The target is a two-component system response regulator from Phycisphaerales, possibly a single domain of it.

Target sequence: MSLKKILIADDEPNIRLLVQTTLEDADRQMIEACNGNEVLELARKHVPDLIILDWLMPGLHGIDVAARLRSERKTAHIPIIMLTCKSQPADMQQGREAGVSTYLVKPFSPMELLERVQEALSSSMDNNLLNQPST

Starting minibinder: MRRRRFFLRVVKLKIRKLDDDEVAVVIIARVERLDDEDFFKEVEEELKEIAFKVMKKNGGYELTEEFVNFYFENDDGSYDFGLLLKFRKKKN

A model of the two together, with the target as the first chain:
């Protein structure tokens, strides 16, 4: 059984440290990115099992990163949890159209994050379900 | 004389080395509220005291940054907190 790889992308080092500490486990490898271009490079290189992605980052914003990951066969299947301060219905619709699987609004519960990550890693969601309109 | 009106449980505490002379103390805690007073500042101060006690044993560090991430309420009425404090070795 291989280690699960989780890519955490946030330009704030304190958020990355909190997320890493929350998710730390013997069966997980954490990969860090601090901007949107780095996410694309590391996702292509490592093909992580899950991406935790902040919306607002230097360079490419998280929504644009998500859309690019979905447009590439190599990374199109990877579930994406968006960590964000953006919680308006229009923002959430924009994220769904870009292929975001789940949202957590900042400030977020570390325990809720852990639950969402466990759910995402234990089930492989088909990208077809992620591209459907929310119902 | 003032007594705290909450029960705090530390779920996880880690000291993480950031570089040769900088560390972070990361605390994840769950808090049950015991009265109607706003307790968030008191929880923050208690978590900071825990971090300072841990770092006091190491001596020669001073606080350089505080970061608090908290959730206002879980379904059962408890709250989750994440606290991160960065410390740096003092220079003589």
């Amino acid at each position: 059984m291989s280690l699960k790889k989780i890519l955490i992308a946030d330009d704030e080092p304190n958020i990355r440290l909190l997320v890493q500490t929350t998710l730390e486990d013997a069966d997980r490898q954490m990969i860090e990115a601090c901007n949107g271009n780095e996410v694309l490079e590391l996702a292509r290189k490592h093909v992580p099992d899950l991406i935790i992605l902040d919306w607002l980052m230097p360079g490419l914003h998280g929504i644009d990163v998500a859309a690019r990951l979905r447009s590439e066969r190599k990374t199109a299947h990877i579930p994406i949890i968006m960590l964000t301060c953006k919680s308006q219905p229009a923002d959430m619709q924009q994220g769904r159209e870009a292929g975001v699987s789940t949202y957590l609004v900042k400030p977020f519960s570390p325990m809720e994050l852990l639950e969402r990550v466990q759910e995402a890693l234990s089930s492989s969601m088909d990208n077809n379900l992620l591209n459907q309109p929310s119902t | 004389m003032r007594r705290r009106r909450f029960f705090l449980r530390v779920v996880k505490l880690k000291i993480r080395k950031l570089d040769d002379d900088e560390v972070a103390v990361v605390i994840i805690a769950r808090v049950e509220r015991l009265d109607d007073e706003d307790f968030f500042k008191e929880v923050e101060e208690e978590l900071k005291e825990i971090a300072f006690k841990v770092m006091k044993k190491n001596g020669g560090y001073e606080l350089t940054e505080e970061f608090v991430n908290f959730y206002f309420e879980n379904d059962d009425g408890s709250y989750d907190f994440g606290l991160l404090l960065k410390f740096r070795k003092k220079k003589n």

All structures and binding effects described here were predicted by computer, not measured in the laboratory.

R30→H rendered the binder far less potent at binding the target, according to the prediction. On the binder's second strand, arginine had only grazed target M111, and histidine found no lasting partner. The larger changes lay on the third strand, where Y71 left target F108 and S109, F72 took over, and N69 lost its hydrogen bond to the F108 backbone. The cost may have come from this rearrangement, and the starting design remained the baseline.

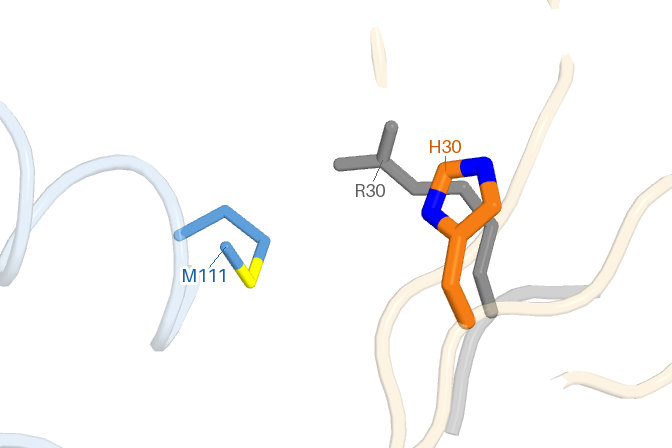
R30→H beside target M111, with the old side chain in gray, the new one in orange and the target in blue. These views use one predicted model apiece and draw its polar contacts as dashes; only those that persist from model to model count as bonds in the text.

Introducing F70→Q brought an improvement in predicted binding. Both side chains at this third-strand position merely brushed target P107, so direct contact explained little. Elsewhere, binder N69 settled against target F108, and binder D80 against target P110. Exchanging a bulky ring for a polar side chain may have helped this region seat itself. The mutant became the baseline.

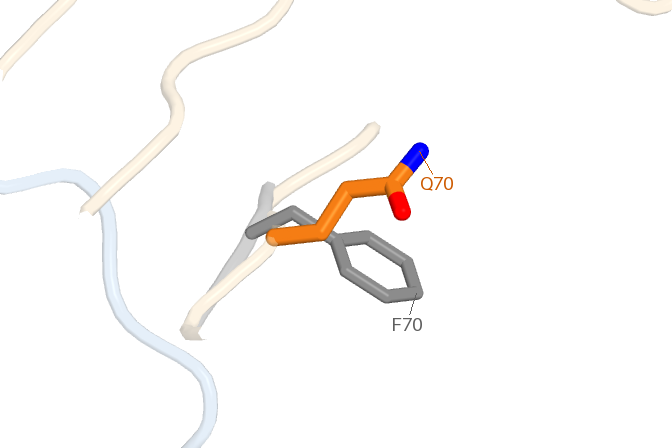
F70→Q, with no target residue near enough to be drawn.

K14→V appeared to leave computed affinity lower. Valine preserved this first-strand position's contact with target T21, but binder I28 lost target L18 and T21 while picking up M111. A short, branched residue seemed a poor stand-in for flexible, charged lysine, and the change was dropped.

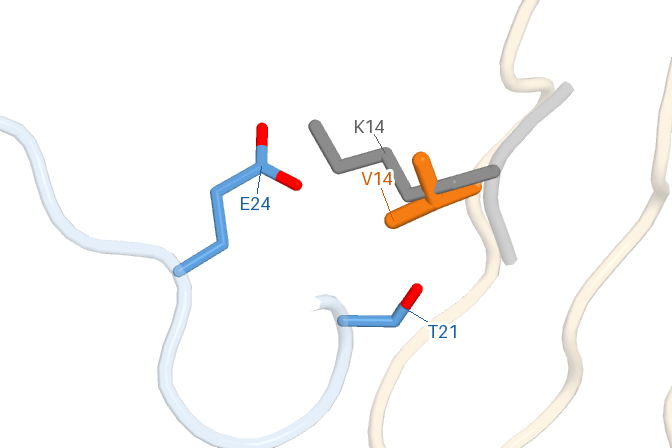
K14→V with target T21 and E24.

The K14→L mutant showed a large loss in predicted affinity. Leucine reached target T22 as well as T21, but binder K12 lost its contact and backbone hydrogen bond with T21, and binder I28 again left target L18. Extra contact at the changed position apparently did not make up for disturbing its neighbors, so lysine stayed.

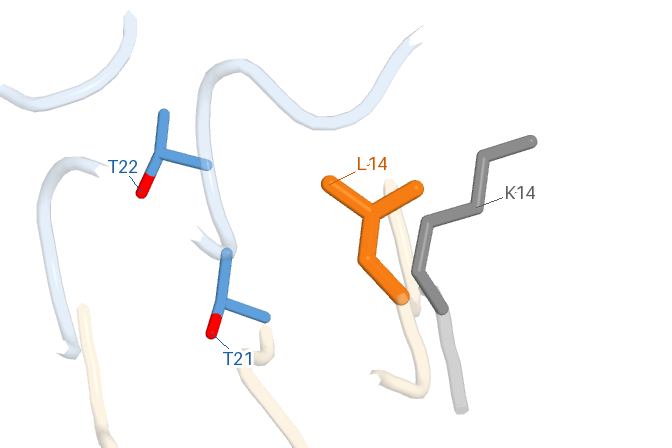
K14→L with target T21 and T22, the old binder superimposed on the new pose.

F67→M made the binder much less potent in the model. On the third strand, phenylalanine had rested against target N14 and I15, whereas methionine held only N14. The binder shifted, and its K12 gave up hydrogen bonds to the target backbone at T21 and T22, touching L114 instead. The rigid ring probably helped fix the whole binder's position, and it was retained.

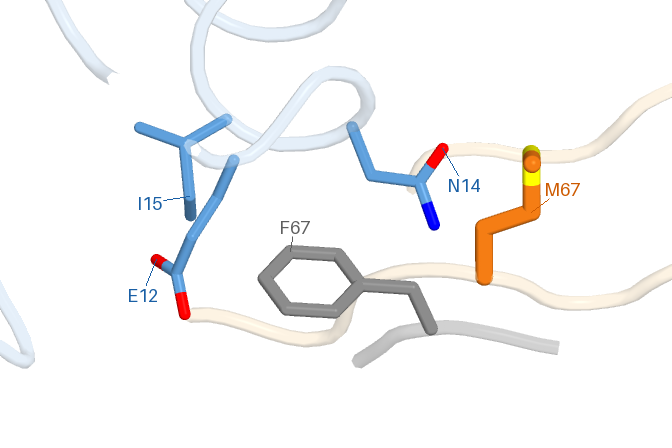
F67→M with target E12, N14 and I15.

With N69→Q came a decline in predicted binding. The third-strand asparagine had touched target L18 and F108 and hydrogen-bonded to the F108 backbone. Glutamine, one carbon longer, kept only L18. Binder Q70 took over the hydrogen bond, but binder I28 lost target L18 and T21. The shorter amide seemed to fit without unsettling nearby packing, and the baseline stood.

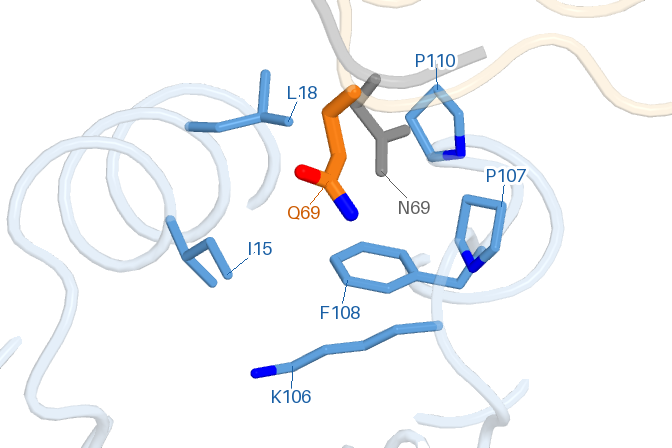
N69→Q with target I15, L18, K106, P107, F108 and P110.

F67→V left the modelled affinity lower. Like methionine, valine kept target N14 but lost I15, the binder moved, and its K12 lost the hydrogen bonds to the target's T21 and T22 backbone. That the pattern recurred suggested hydrophobicity alone was insufficient here without the ring's size and shape. The change was discarded.

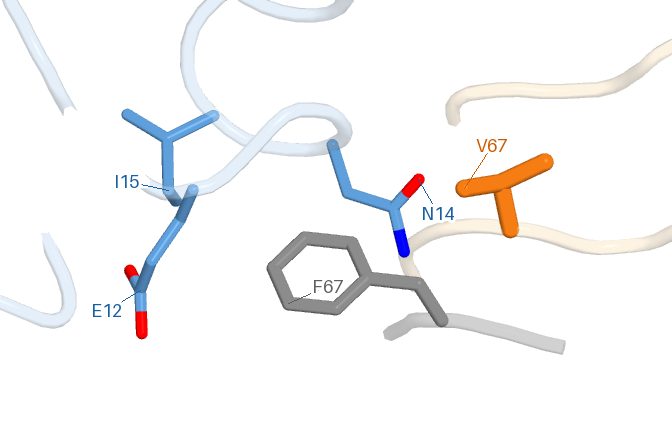
F67→V with target E12, N14 and I15.

For L84→V, the prediction was a gain in affinity. On the fourth strand, leucine had pressed against target N14 and L17, which valine hardly reached. Meanwhile, binder V26 gained contact with target L18. The smaller residue may have let the sheet sit more comfortably against the target helix, and valine also suits a β-strand. This change joined F70→Q in the baseline.

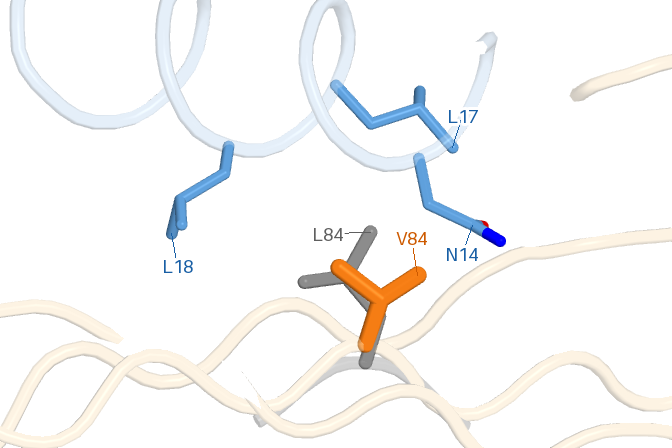
L84→V with target N14, L17 and L18.

R5→P was predicted to render the binder less potent. Neither residue in this binder loop made sustained contact with the target, so the contacts offered no explanation. Proline restricts the backbone and here also removed a positive charge, either of which might have mattered. Arginine was kept.

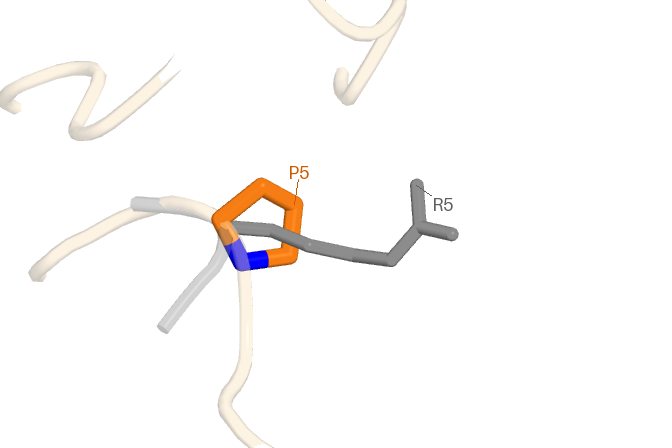
R5→P, with no target residue within drawing range.

Introducing R16→K produced no real shift in computed binding. Lysine maintained this first-strand position's salt bridge to target E24 and added contact with T21, while binder K14 also paired with E24. Either positive side chain seemed adequate for this acidic partner. Without a clear gain, the baseline stayed as it was.

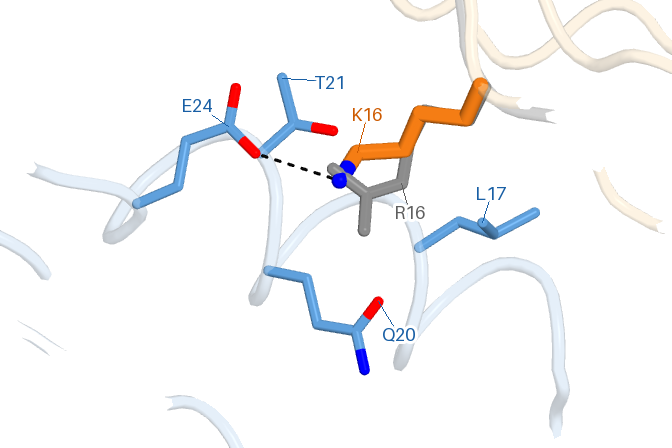
R16→K with target L17, Q20, T21 and E24.

V11→I seemed to leave predicted affinity about where it was. Both branched residues on the first strand lay against target M111, so the added carbon found no new partner. The salt bridge from binder K14 to target E24 appeared again without evident benefit, and the change was not adopted.

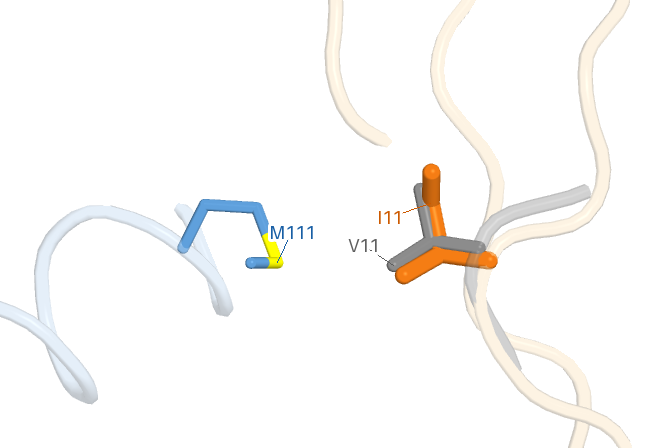
V11→I with target M111.

The Q70→E mutant registered essentially no change in modelled affinity. Glutamate, like glutamine, only skimmed target P107. This marginal position tolerated a negative charge, which suggested that the earlier gain did not depend on the amide itself. Glutamine remained in the baseline.

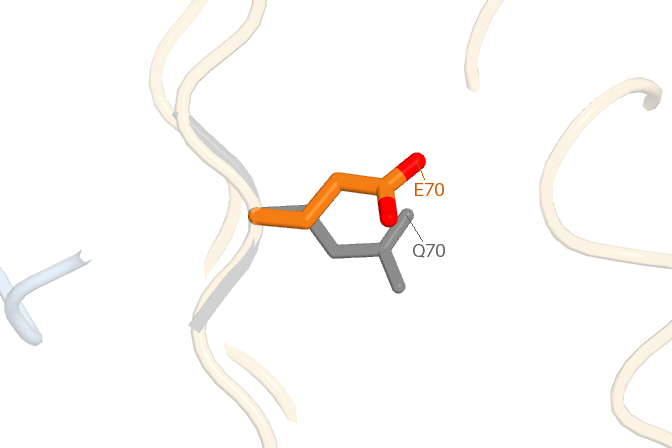
Q70→E, with no target residue close enough to appear.

V26→I made the binder neither more nor less potent in the prediction. From the second strand, isoleucine kept valine's contacts with target L18 and T21 and extended to L17, and binder K14 again bridged to target E24. The helix face had room for a slightly larger hydrophobic residue but did not seem to reward it, so valine stayed.

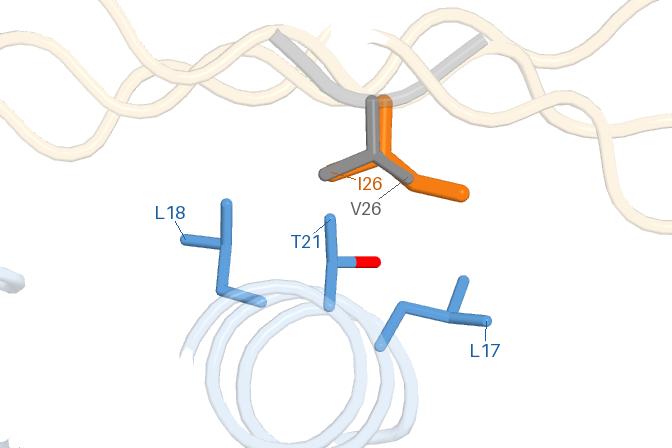
V26→I with target L17, L18 and T21.

Introducing K86→R gave no appreciable shift in expected binding. Both fourth-strand residues hydrogen-bonded to target N14, and binder K14 once more paired with target E24. Either long hydrogen-bond donor appeared to serve, and the baseline was unchanged.

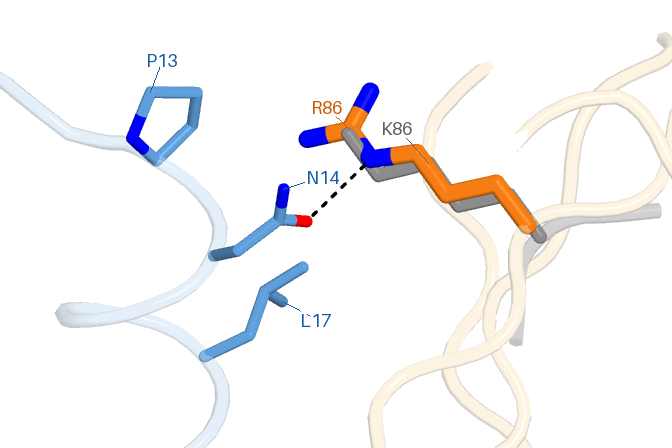
K86→R with target P13, N14 and L17.

D80→L left computed affinity far lower. The fourth-strand aspartate had hydrogen-bonded to target S109 and nestled against S109 and P110. Leucine, whose side chain cannot hydrogen-bond, lost S109 and lay against P110 and M111. Binder V11 and R30 both lost target M111, and binder I28 lost target L18. Leucine probably removed a polar anchor while crowding its neighbors, and it was not kept.

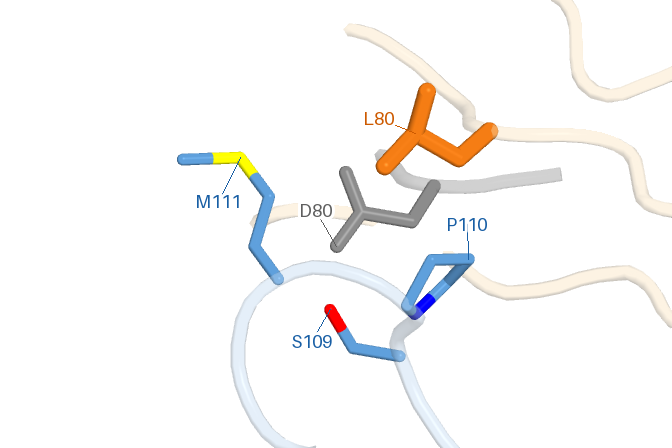
D80→L with target S109, P110 and M111.

For K14→Y, the model gave a large loss in affinity. Tyrosine touched target T21 and E24, but binder R16 lost its salt bridge to E24 and paired with target E32 instead. Binder V11 and R30 also came away from target M111. As with valine and leucine, replacing lysine with an uncharged, less flexible residue seemed to upset contacts beyond the position itself. The baseline held.

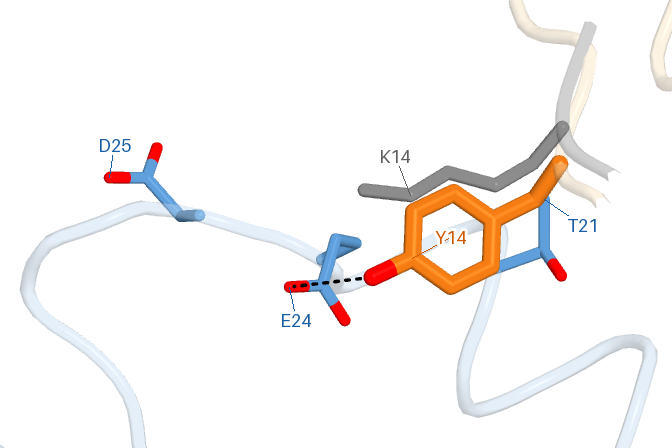
K14→Y with target T21, E24 and D25.

The best design overall carried F70→Q + L84→V. It was predicted to bind better than the starting design, and its interface was modelled with confidence.

Final minibinder: MRRRRFFLRVVKLKIRKLDDDEVAVVIIARVERLDDEDFFKEVEEELKEIAFKVMKKNGGYELTEEFVNQYFENDDGSYDFGLVLKFRKKKN

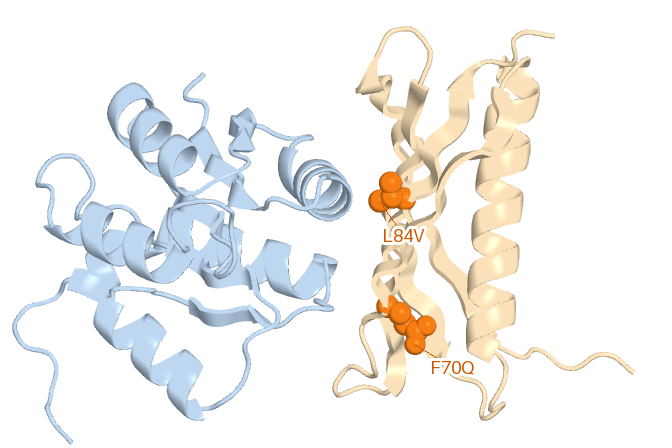
The final complex, with the target in pale blue, the binder in pale orange and the side chains changed from the start as orange spheres.

For this target, the predictions favor a β-sheet laid across the helix running from N14 to E24 and the stretch from P107 to M111. At the center, they favor branched hydrophobic residues at binder positions 26 and 28 against target L18 and T21, with phenylalanine at 67 reaching target I15. Position 84 does better with the smaller valine than with leucine, and marginal position 70 with a polar residue than with phenylalanine.

Around that center, the favored contacts are largely polar: binder N69 to the target's F108 backbone, binder D80 to target S109, and binder K12 to the target backbone at T21 and T22, although K12 itself was never varied. Lysine or arginine serves at binder position 16 for target E24 and at 86 for target N14. Lysine is preferred at binder position 14, while arginine at 30 and valine or isoleucine at 11 suit the edge by target M111.

The predictions argue against hydrophobic replacements for binder K14 or D80, removing the ring at 67, lengthening N69, and placing histidine at 30 or proline at 5. They favor preserving the fit of the whole sheet over adding contact at any one position.